The starting nanobody covered a patch of a bacterial P-II family nitrogen regulator formed by two helices and neighbouring loops, where a phenylalanine and a proline lay among polar and acidic side chains. All structures and changes in binding described here were computed, with none measured experimentally.

Target sequence: MKLVQVIIAPEKLESVKEALAEAEVFRFTITEVQGTGHQRAQATVADEPVDIEMFRKIKLEIAVNDSFLQPTIDAVMKAAGDDAVGVGKVLVLRLDDVIRIRTGEHGSDAI

Starting nanobody: QVQLQESGGGLVQPGGSLRLSCAASGFTIGRVSMSWVRQAPGEGREWVSTIMRKGGSVYYADSVEGRFTIARDNVKNTLYLLMDSLKSDDTAVYYCARFGLGHNDDGFIYWGQGTQVTVSS

Predicted structure:
Amino acid sequence: MKLVQVIIAPEKLESVKEALAEAEVFRFTITEVQGTGHQRAQATVADEPVDIEMFRKIKLEIAVNDSFLQPTIDAVMKAAGDDAVGVGKVLVLRLDDVIRIRTGEHGSDAI
Amino acid sequence: QVQLQESGGGLVQPGGSLRLSCAASGFTIGRVSMSWVRQAPGEGREWVSTIMRKGGSVYYADSVEGRFTIARDNVKNTLYLLMDSLKSDDTAVYYCARFGLGHNDDGFIYWGQGTQVTVSS
């Protein structure tokens, strides 16, 4: 079991959601976040004393069974991988357990 | 009623081969993504391989890539796992599974009964 964290520009969200649905990945949560990424570096090329600028980003959190790990990564990369200006990351974390609150199920059945 | 029935397990020497079958009923196997999962005694379930509904893309765990092949026959409504170059570490009960992640709110997983694969000298 893995937690896939996807950090993308807000304009990529709808295409990522569509690609995930196509890969049969329908369940995830979304958080609006701020980060410093490559877009800050482009702002620095505009020449002057730099306060660190934070950029709005979207973080998706996707709990998946291992059977869907690579399909999830591939869907995200297809939808978000081509943005020459945007900066995104996919983080893959191991999950020791998942517990479905409604049923008390544990592990793969709880995802 | 969805049902999955595995067969083709057995005892084999290291380096040997087996073909596992999973007969599906109650649904069309080509319209969903299907997986093989294994469980060794006293251990958790380990994902082995997946074949995707769309485009038929296939995925393998690192431990089996290059040795195992997942395939399906839509006419027979059957999933296969072709296992070559078997090792003692491959000893497990093998399950076919339909992971219904996001097909409904409950995320039902359908499992077969399993077939035993034993690799020993």

Numbering runs sequentially along each chain rather than by an antibody scheme. All mutations were in the binder's three recognition loops, CDR1 to CDR3. Each mutant was made from and compared with the reference, the best design up to that point.

## Mutant 1

Asp106Ser + Gly107Ser vs. the reference: weaker predicted binding. Both CDR3 residues had only grazed target Arg27 and Arg100, and the mutant could not be placed reliably. Such faint contacts did not explain the loss, although replacing glycine may have restricted the loop's shape.

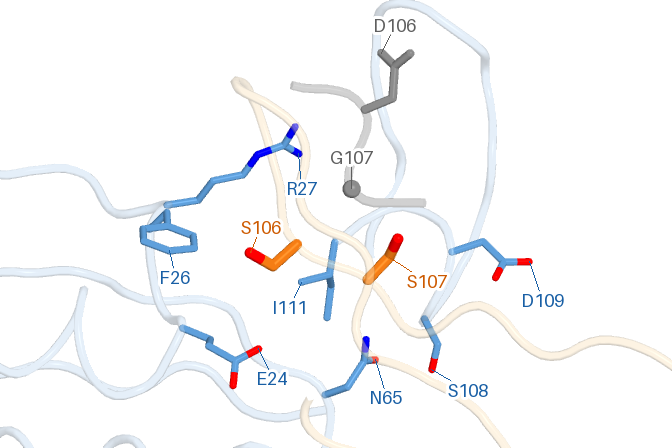
Asp106Ser + Gly107Ser laid onto the reference pose, with old side chains gray, new ones orange and target residues, including Arg27 and Ile111, blue. Dashes in these pictures mark polar contacts in a single prediction; the text counts only contacts that most of the models share.

## Mutant 2

Ser33Gly + Ser35Arg in the binder weakened predicted binding to the target. In CDR1, Ser33 had hydrogen-bonded to target Glu24, while Ser35 had brushed target Ser67. No dependable pose emerged. Either the missing hydroxyl or the bulk of arginine could have been responsible.

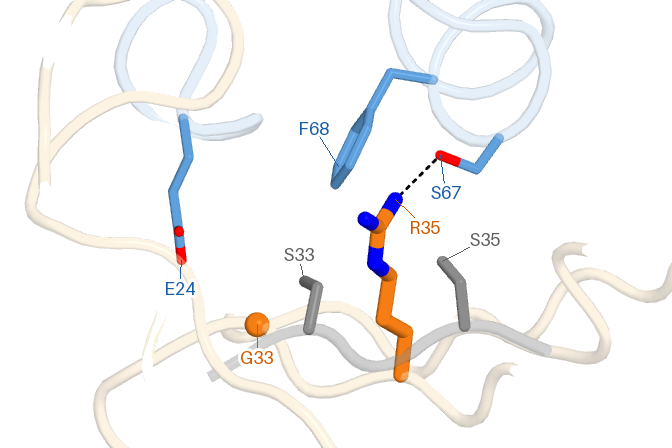
Ser33Gly + Ser35Arg beside target Glu24, Ser67 and Phe68.

## Mutant 3

Thr50Ser + Tyr59Glu + Gly102Asp + Asp105Pro: a worse binder, by prediction. In CDR2, Thr50 had hydrogen-bonded to the target's Ser67 backbone, and Tyr59 had rested on target Gln70 and Pro71 while bonding to Asp74. Neither CDR3 position had made a lasting contact. The new pose was uncertain, but glutamate plausibly gave up ring packing and brought like charge near target Asp74.

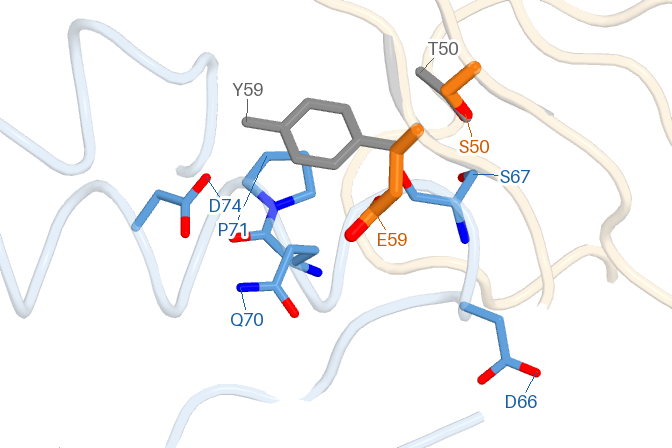
Tyr59Glu + Thr50Ser laid onto the reference pose, with target Ser67, Gln70, Pro71 and Asp74.

## Mutant 4

The model said Lys54Leu + Phe99Trp weakened the interface with the target. CDR2 Lys54 had formed a salt bridge with target Glu22, and CDR3 Phe99 had packed against target Asn65, Ser67 and Phe68. The mutant's placement was unresolved, and the effects of lost charge and a larger ring could not be separated.

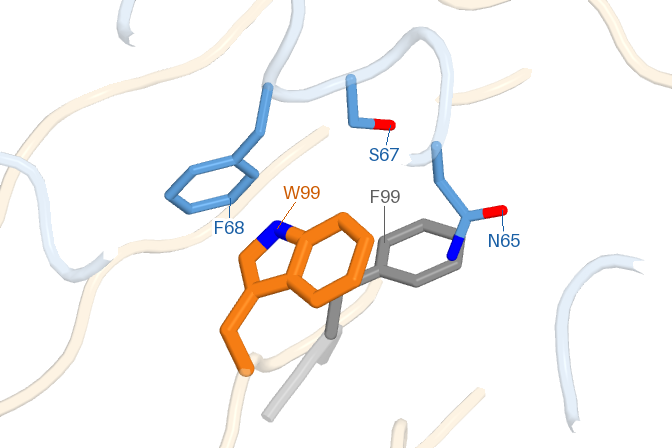
Phe99Trp beside target Asn65, Ser67 and Phe68.

## Mutant 5

Introduced into this binder, Ser33Arg + Asn104Ser was a setback for predicted binding. Arginine might in principle have replaced Ser33's hydrogen bond to target Glu24 with a salt bridge, but no convincing pose supported that. CDR3 Asn104 had no steady contact to lose, though it could have influenced loop shape.

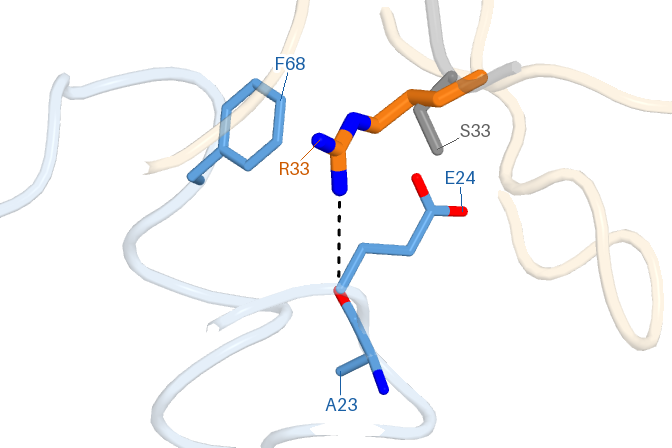
Ser33Arg near target Ala23, Glu24 and Phe68.

## Mutant 6

Under Lys54Asn + Phe99Asn, interaction with the target was predicted to be disfavoured. Small amides replaced both the charge facing target Glu22 and the ring lying against target Phe68, and the binding geometry became unclear. Lost nonpolar packing was one possible cause.

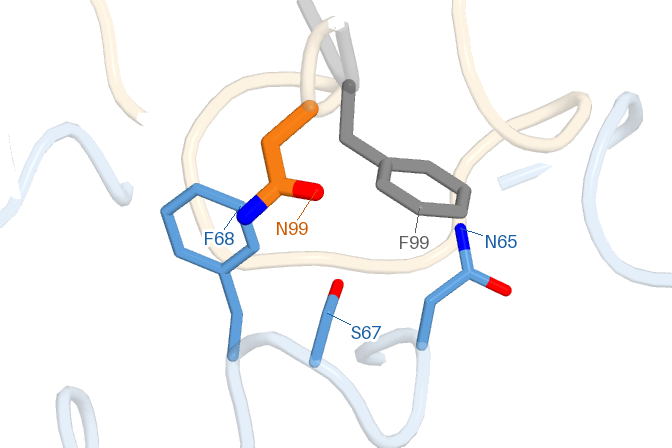
Phe99Asn laid onto the reference pose, with target Asn65, Ser67 and Phe68.

## Mutant 7

Phe99His vs. the reference: weaker computed binding. This lone mutation put a smaller, more polar ring where phenylalanine had met target Asn65, Ser67 and Phe68, and left no trustworthy pose. In the starting background, phenylalanine apparently suited that patch better.

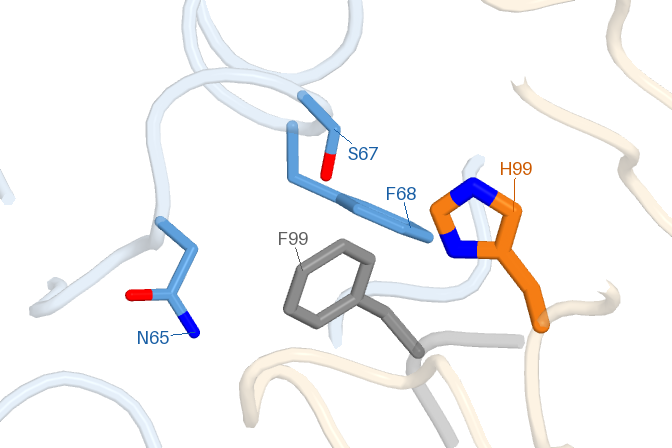
Phe99His next to target Asn65, Ser67 and Phe68.

## Mutant 8

Arg53Tyr + Leu101Val + Asp105Ala + Asp106Tyr in the binder weakened modelled binding. CDR2 Arg53 had skimmed target Glu22 and Glu24. In CDR3, Leu101 had lightly met target Glu24 and Phe26, Asp106 had grazed target Arg27 and Arg100, and Asp105 had lacked a steady partner. The mutant had no clear placement, and these marginal contacts offered no explanation.

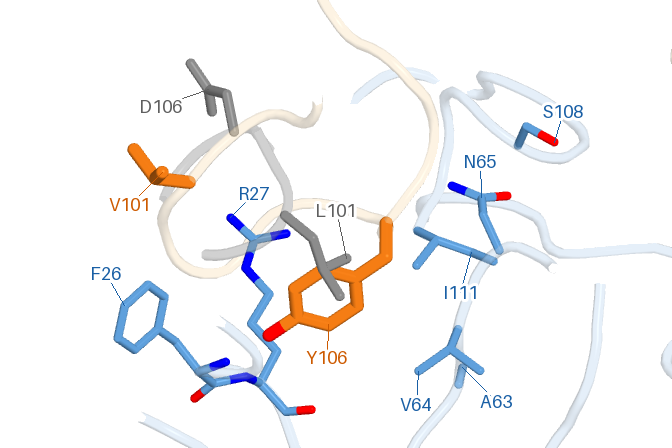
Asp106Tyr + Leu101Val laid onto the reference pose, with target Phe26, Arg27 and Ile111.

## Mutant 9

Thr50Leu + Phe99His + Leu101Arg + His103Gly: a better binder in the prediction, replacing the starting design as the reference. The pose shifted. Binder position 50 traded its bond to the target's Ser67 backbone for packing against Phe68, which binder His99 also contacted. Binder Arg101 and Gly103 made only glancing contacts.

Elsewhere, binder Asn104 settled against target Val25 and hydrogen-bonded to the backbone of Phe26 and Arg27. Binder Ser33 lost its bond to target Glu24, and binder Ile109 its packing against target Ser108. Since Phe99His alone had been unfavourable, its effect was probably offset or altered by its companions: leucine offered nonpolar surface, and glycine may have let CDR3 turn toward the target.

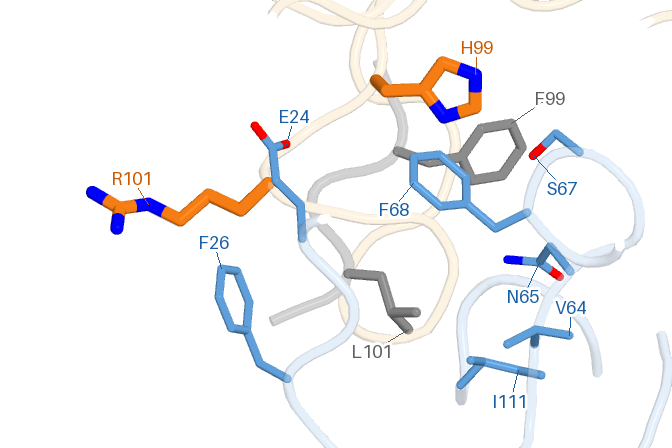
Phe99His + Leu101Arg with target Glu24, Phe26, Asn65 and Phe68.

## Mutant 10

The model said Ser33Gln + Leu50Val + Gly102Ala + Gly103Gln greatly weakened the interface. Binder Leu50 had packed against target Phe68, while the other three had sat at the fringe of target Glu24. No reliable complex resulted. Valine may have been too short, or the enlarged side chains may have crowded the approach.

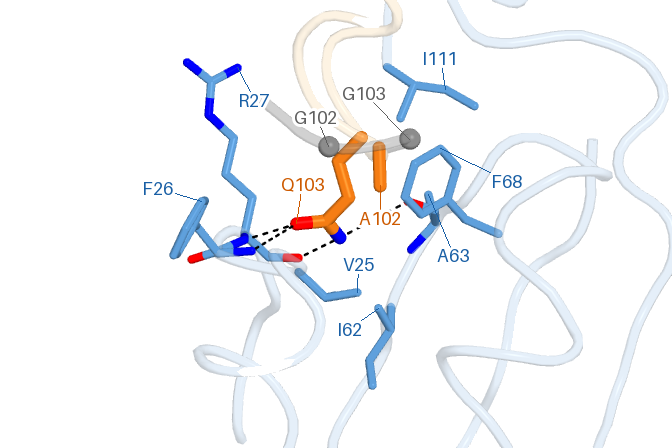
Gly103Gln + Gly102Ala near target Val25, Phe26, Arg27 and Phe68.

## Mutant 11

Introduced into the reference, Tyr59Gly + Gly103Thr was a large setback for predicted binding. Glycine removed the side chain that had covered target Gln70 and Pro71 and bonded to Asp74, while branched threonine may have stiffened CDR3 near target Glu24 and Phe68. The pose was undetermined, and either mutation could have been to blame.

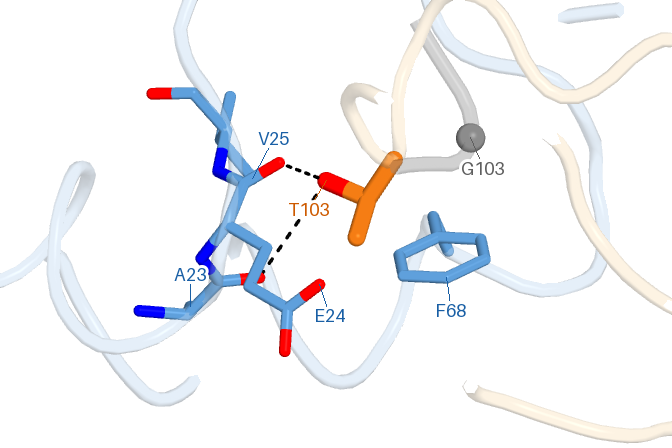
Gly103Thr beside target Ala23, Glu24, Val25 and Phe68.

## Mutant 12

Under Asp106Ser + Phe108Tyr, interaction with the target was predicted to be favoured, and both mutations were carried forward. In CDR3, Asp106 had only brushed target Asn65 and Ile111, whereas Ser106 packed against that isoleucine. Binder Tyr108 gained a faint contact with target Ser67. A small, neutral residue plausibly sat more easily beside a nonpolar one, although the mutations were not separated and Asp106Ser had also appeared in unfavourable mutant 1.

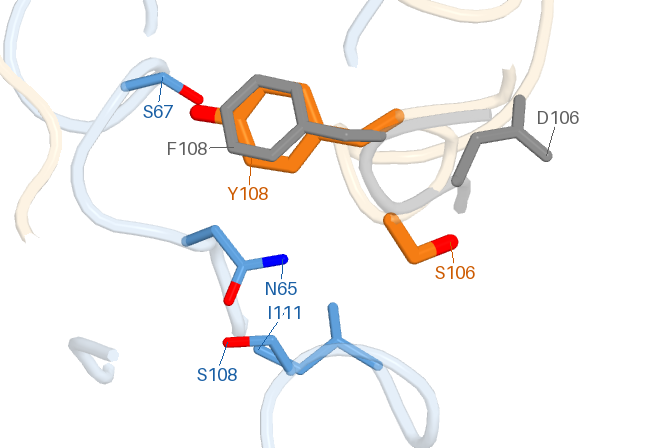
Asp106Ser + Phe108Tyr with target Asn65, Ser67, Ser108 and Ile111.

## Mutant 13

Asn104Trp + Ser106Asn vs. the reference: weaker predicted binding. Binder Trp104 still leaned on target Arg27 but lacked asparagine's hydrogen bonds to the backbone of target Phe26, Arg27 and Ala63. Binder Asn106 only grazed target Ile111 and nearby residues. A new salt bridge from binder Asp105 to target Arg100 apparently did not compensate.

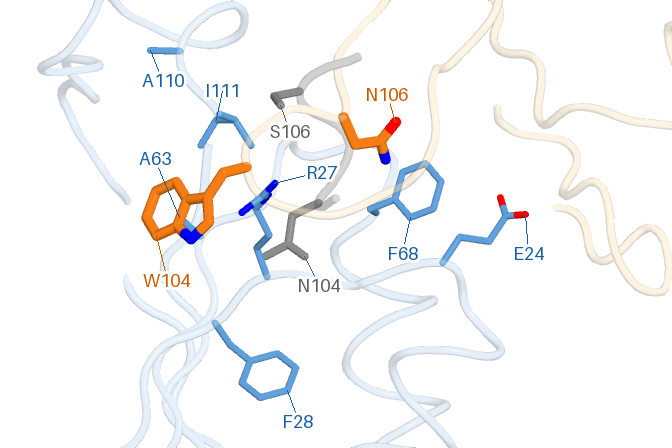
Asn104Trp + Ser106Asn near target Arg27, Ala63 and Ile111, with the old binder laid onto the new pose.

## Mutant 14

Met52Tyr + His99Ile + Gly102Ile + Gly103Trp in the binder sharply weakened computed binding. CDR2 Met52 had lain against target Ala23 and Pro71, and binder His99 against target Phe68. Both CDR3 glycines had skirted target Phe26. The mutant found no settled pose, perhaps because bulky residues could not fit where flexible methionine and glycines had.

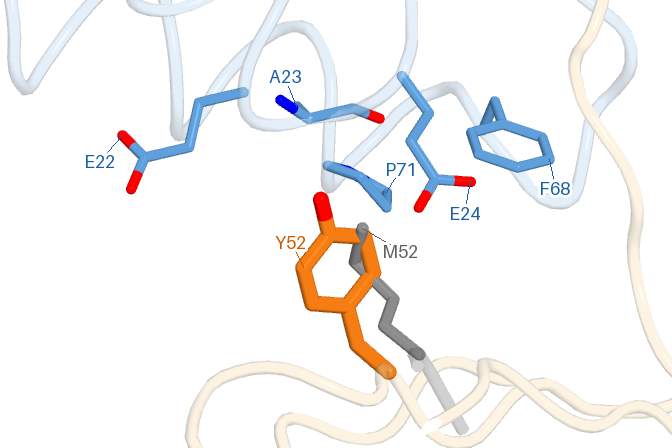
Met52Tyr beside target Ala23, Glu24, Phe68 and Pro71.

## Mutant 15

Leu50Tyr + Arg53Asn: a far worse binder, as modelled. In the reference's CDR2, Leu50 had contacted target Phe68, and Arg53 had by now formed a salt bridge with target Glu24. The new arrangement was uncertain. Tyrosine may have overfilled the space, and neutral asparagine could not supply the charge pair.

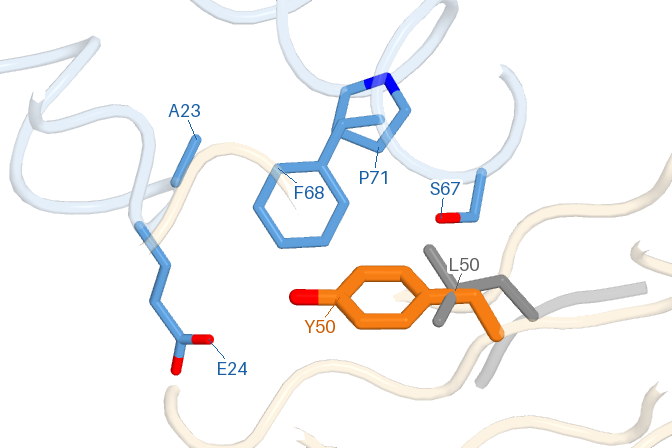
Leu50Tyr near target Ser67, Phe68 and Pro71.

## Mutant 16

The model said Asp105Gly strengthened the interface, making this mutant the reference. The CDR3 residue hydrogen-bonded to target Asn65 through its own backbone both before and after. Binder Met52 gained packing against target Glu24 and Phe68, and the backbone of binder Gly102 bonded to target Arg27. The gain belonged to this single mutation, perhaps because added flexibility or reduced negative charge let the loops seat more closely.

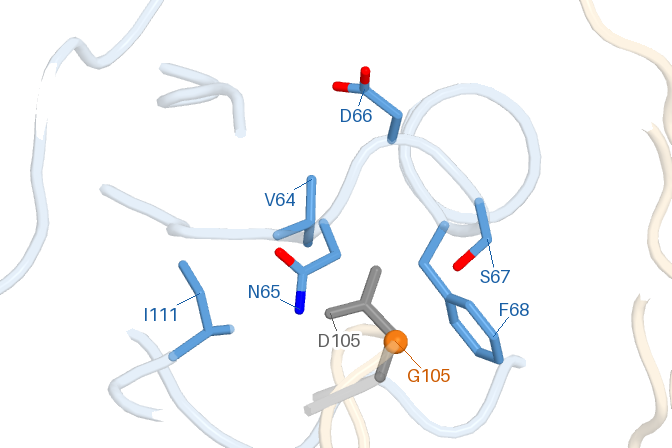
Asp105Gly with target Val64, Asn65, Asp66 and Ile111.

## Mutant 17

Introduced into this binder, Tyr59Lys + Asn104Tyr was a major setback for predicted binding. Binder Lys59 formed a salt bridge with target Asp74 but lost the packing against Gln70 and Pro71. Binder Asn104 had bonded to the backbone of target Glu24, Phe26, Arg27, Ala63 and Asn65, whereas tyrosine merely rested on Arg27.

The pose moved, and binder Met52 lost its packing against target Ala23, Glu24 and Phe68. Framework Arg45 bonded to target Ser108 and paired with Asp109, while binder Arg101 paired with target Glu24. The new salt bridges seemed a poor exchange for close packing and backbone bonds.

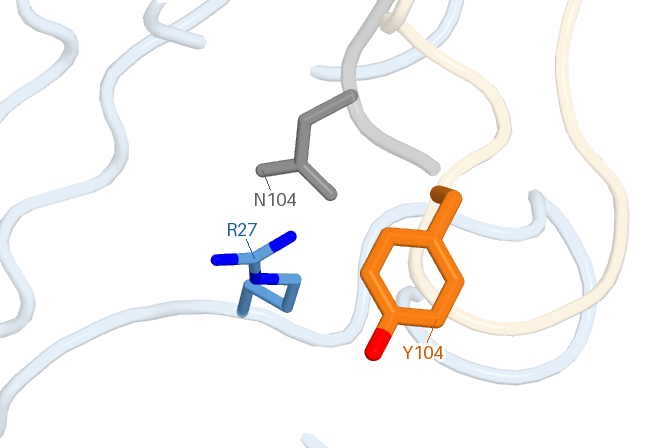
Asn104Tyr beside target Arg27, with the old binder laid onto the new pose.

## Mutant 18

Under Lys54Asp + Ile109Ala, interaction with the target was predicted to be favoured, and both mutations were kept. CDR2 position 54 lost its salt bridge to target Glu22, and CDR3 position 109 had no stable contact before or after. Binder Arg53 gained packing against target Glu24. The neighbouring aspartate may have helped orient that arginine, but the contacts did not fully explain the gain.

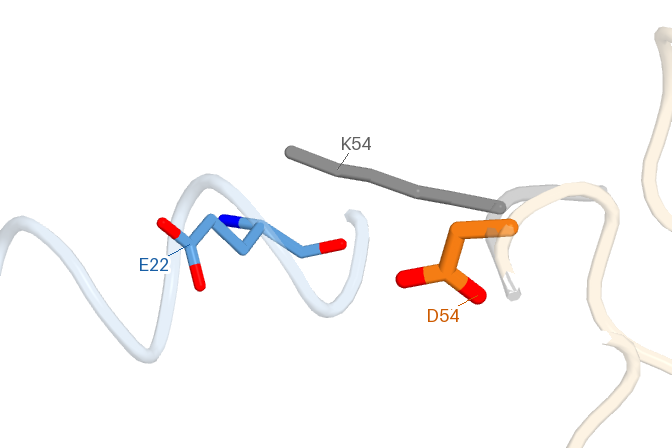
Lys54Asp with target Glu22.

## Final design

Mutant 18 was the best overall, carrying Thr50Leu + Lys54Asp + Phe99His + Leu101Arg + His103Gly + Asp105Gly + Asp106Ser + Phe108Tyr + Ile109Ala. Its predicted binding was far better than the starting design's, with moderate confidence in the modelled interface.

Final sequence: QVQLQESGGGLVQPGGSLRLSCAASGFTIGRVSMSWVRQAPGEGREWVSLIMRDGGSVYYADSVEGRFTIARDNVKNTLYLLMDSLKSDDTAVYYCARHGRGGNGSGYAYWGQGTQVTVSS

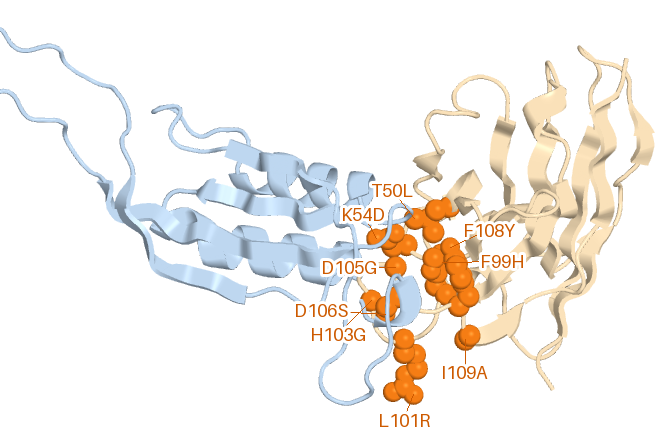
The whole final complex, with the target pale blue, the binder pale orange and side chains that differ from the start as orange spheres.

The predictions favoured a compact, flexible CDR3 lying along the target's backbone. Binder Asn104 was central, its small amide suited to the backbone of target Phe26, Arg27 and Ala63. Around it, Gly102, Gly103 and Gly105 offered backbone bonds to target Arg27 or Asn65, while small, polar binder Ser106 met target Arg27 and Ile111.

They also favoured medium-sized side chains around target Phe68, supplied by binder Leu50, Met52 and His99, although histidine was accepted only alongside other mutations. Aromatic rings covered the adjoining surface, with framework Trp47 on target Asp66 and Ser67, and binder Tyr59 on target Gln70 and Pro71, bonding to Asp74. Target Glu24 was served by the hydroxyl of binder Ser33 and the positive charge of binder Arg53, whereas the salt bridge to target Glu22 was dispensable.

Most mutations came in groups, so the cautions remained inferences. The predictions argued against enlarging binder Ser33 or the glycines at 102 and 103, placing bulky rings at binder positions 50, 52 or 104, and trading the ring of binder Tyr59 for a charge.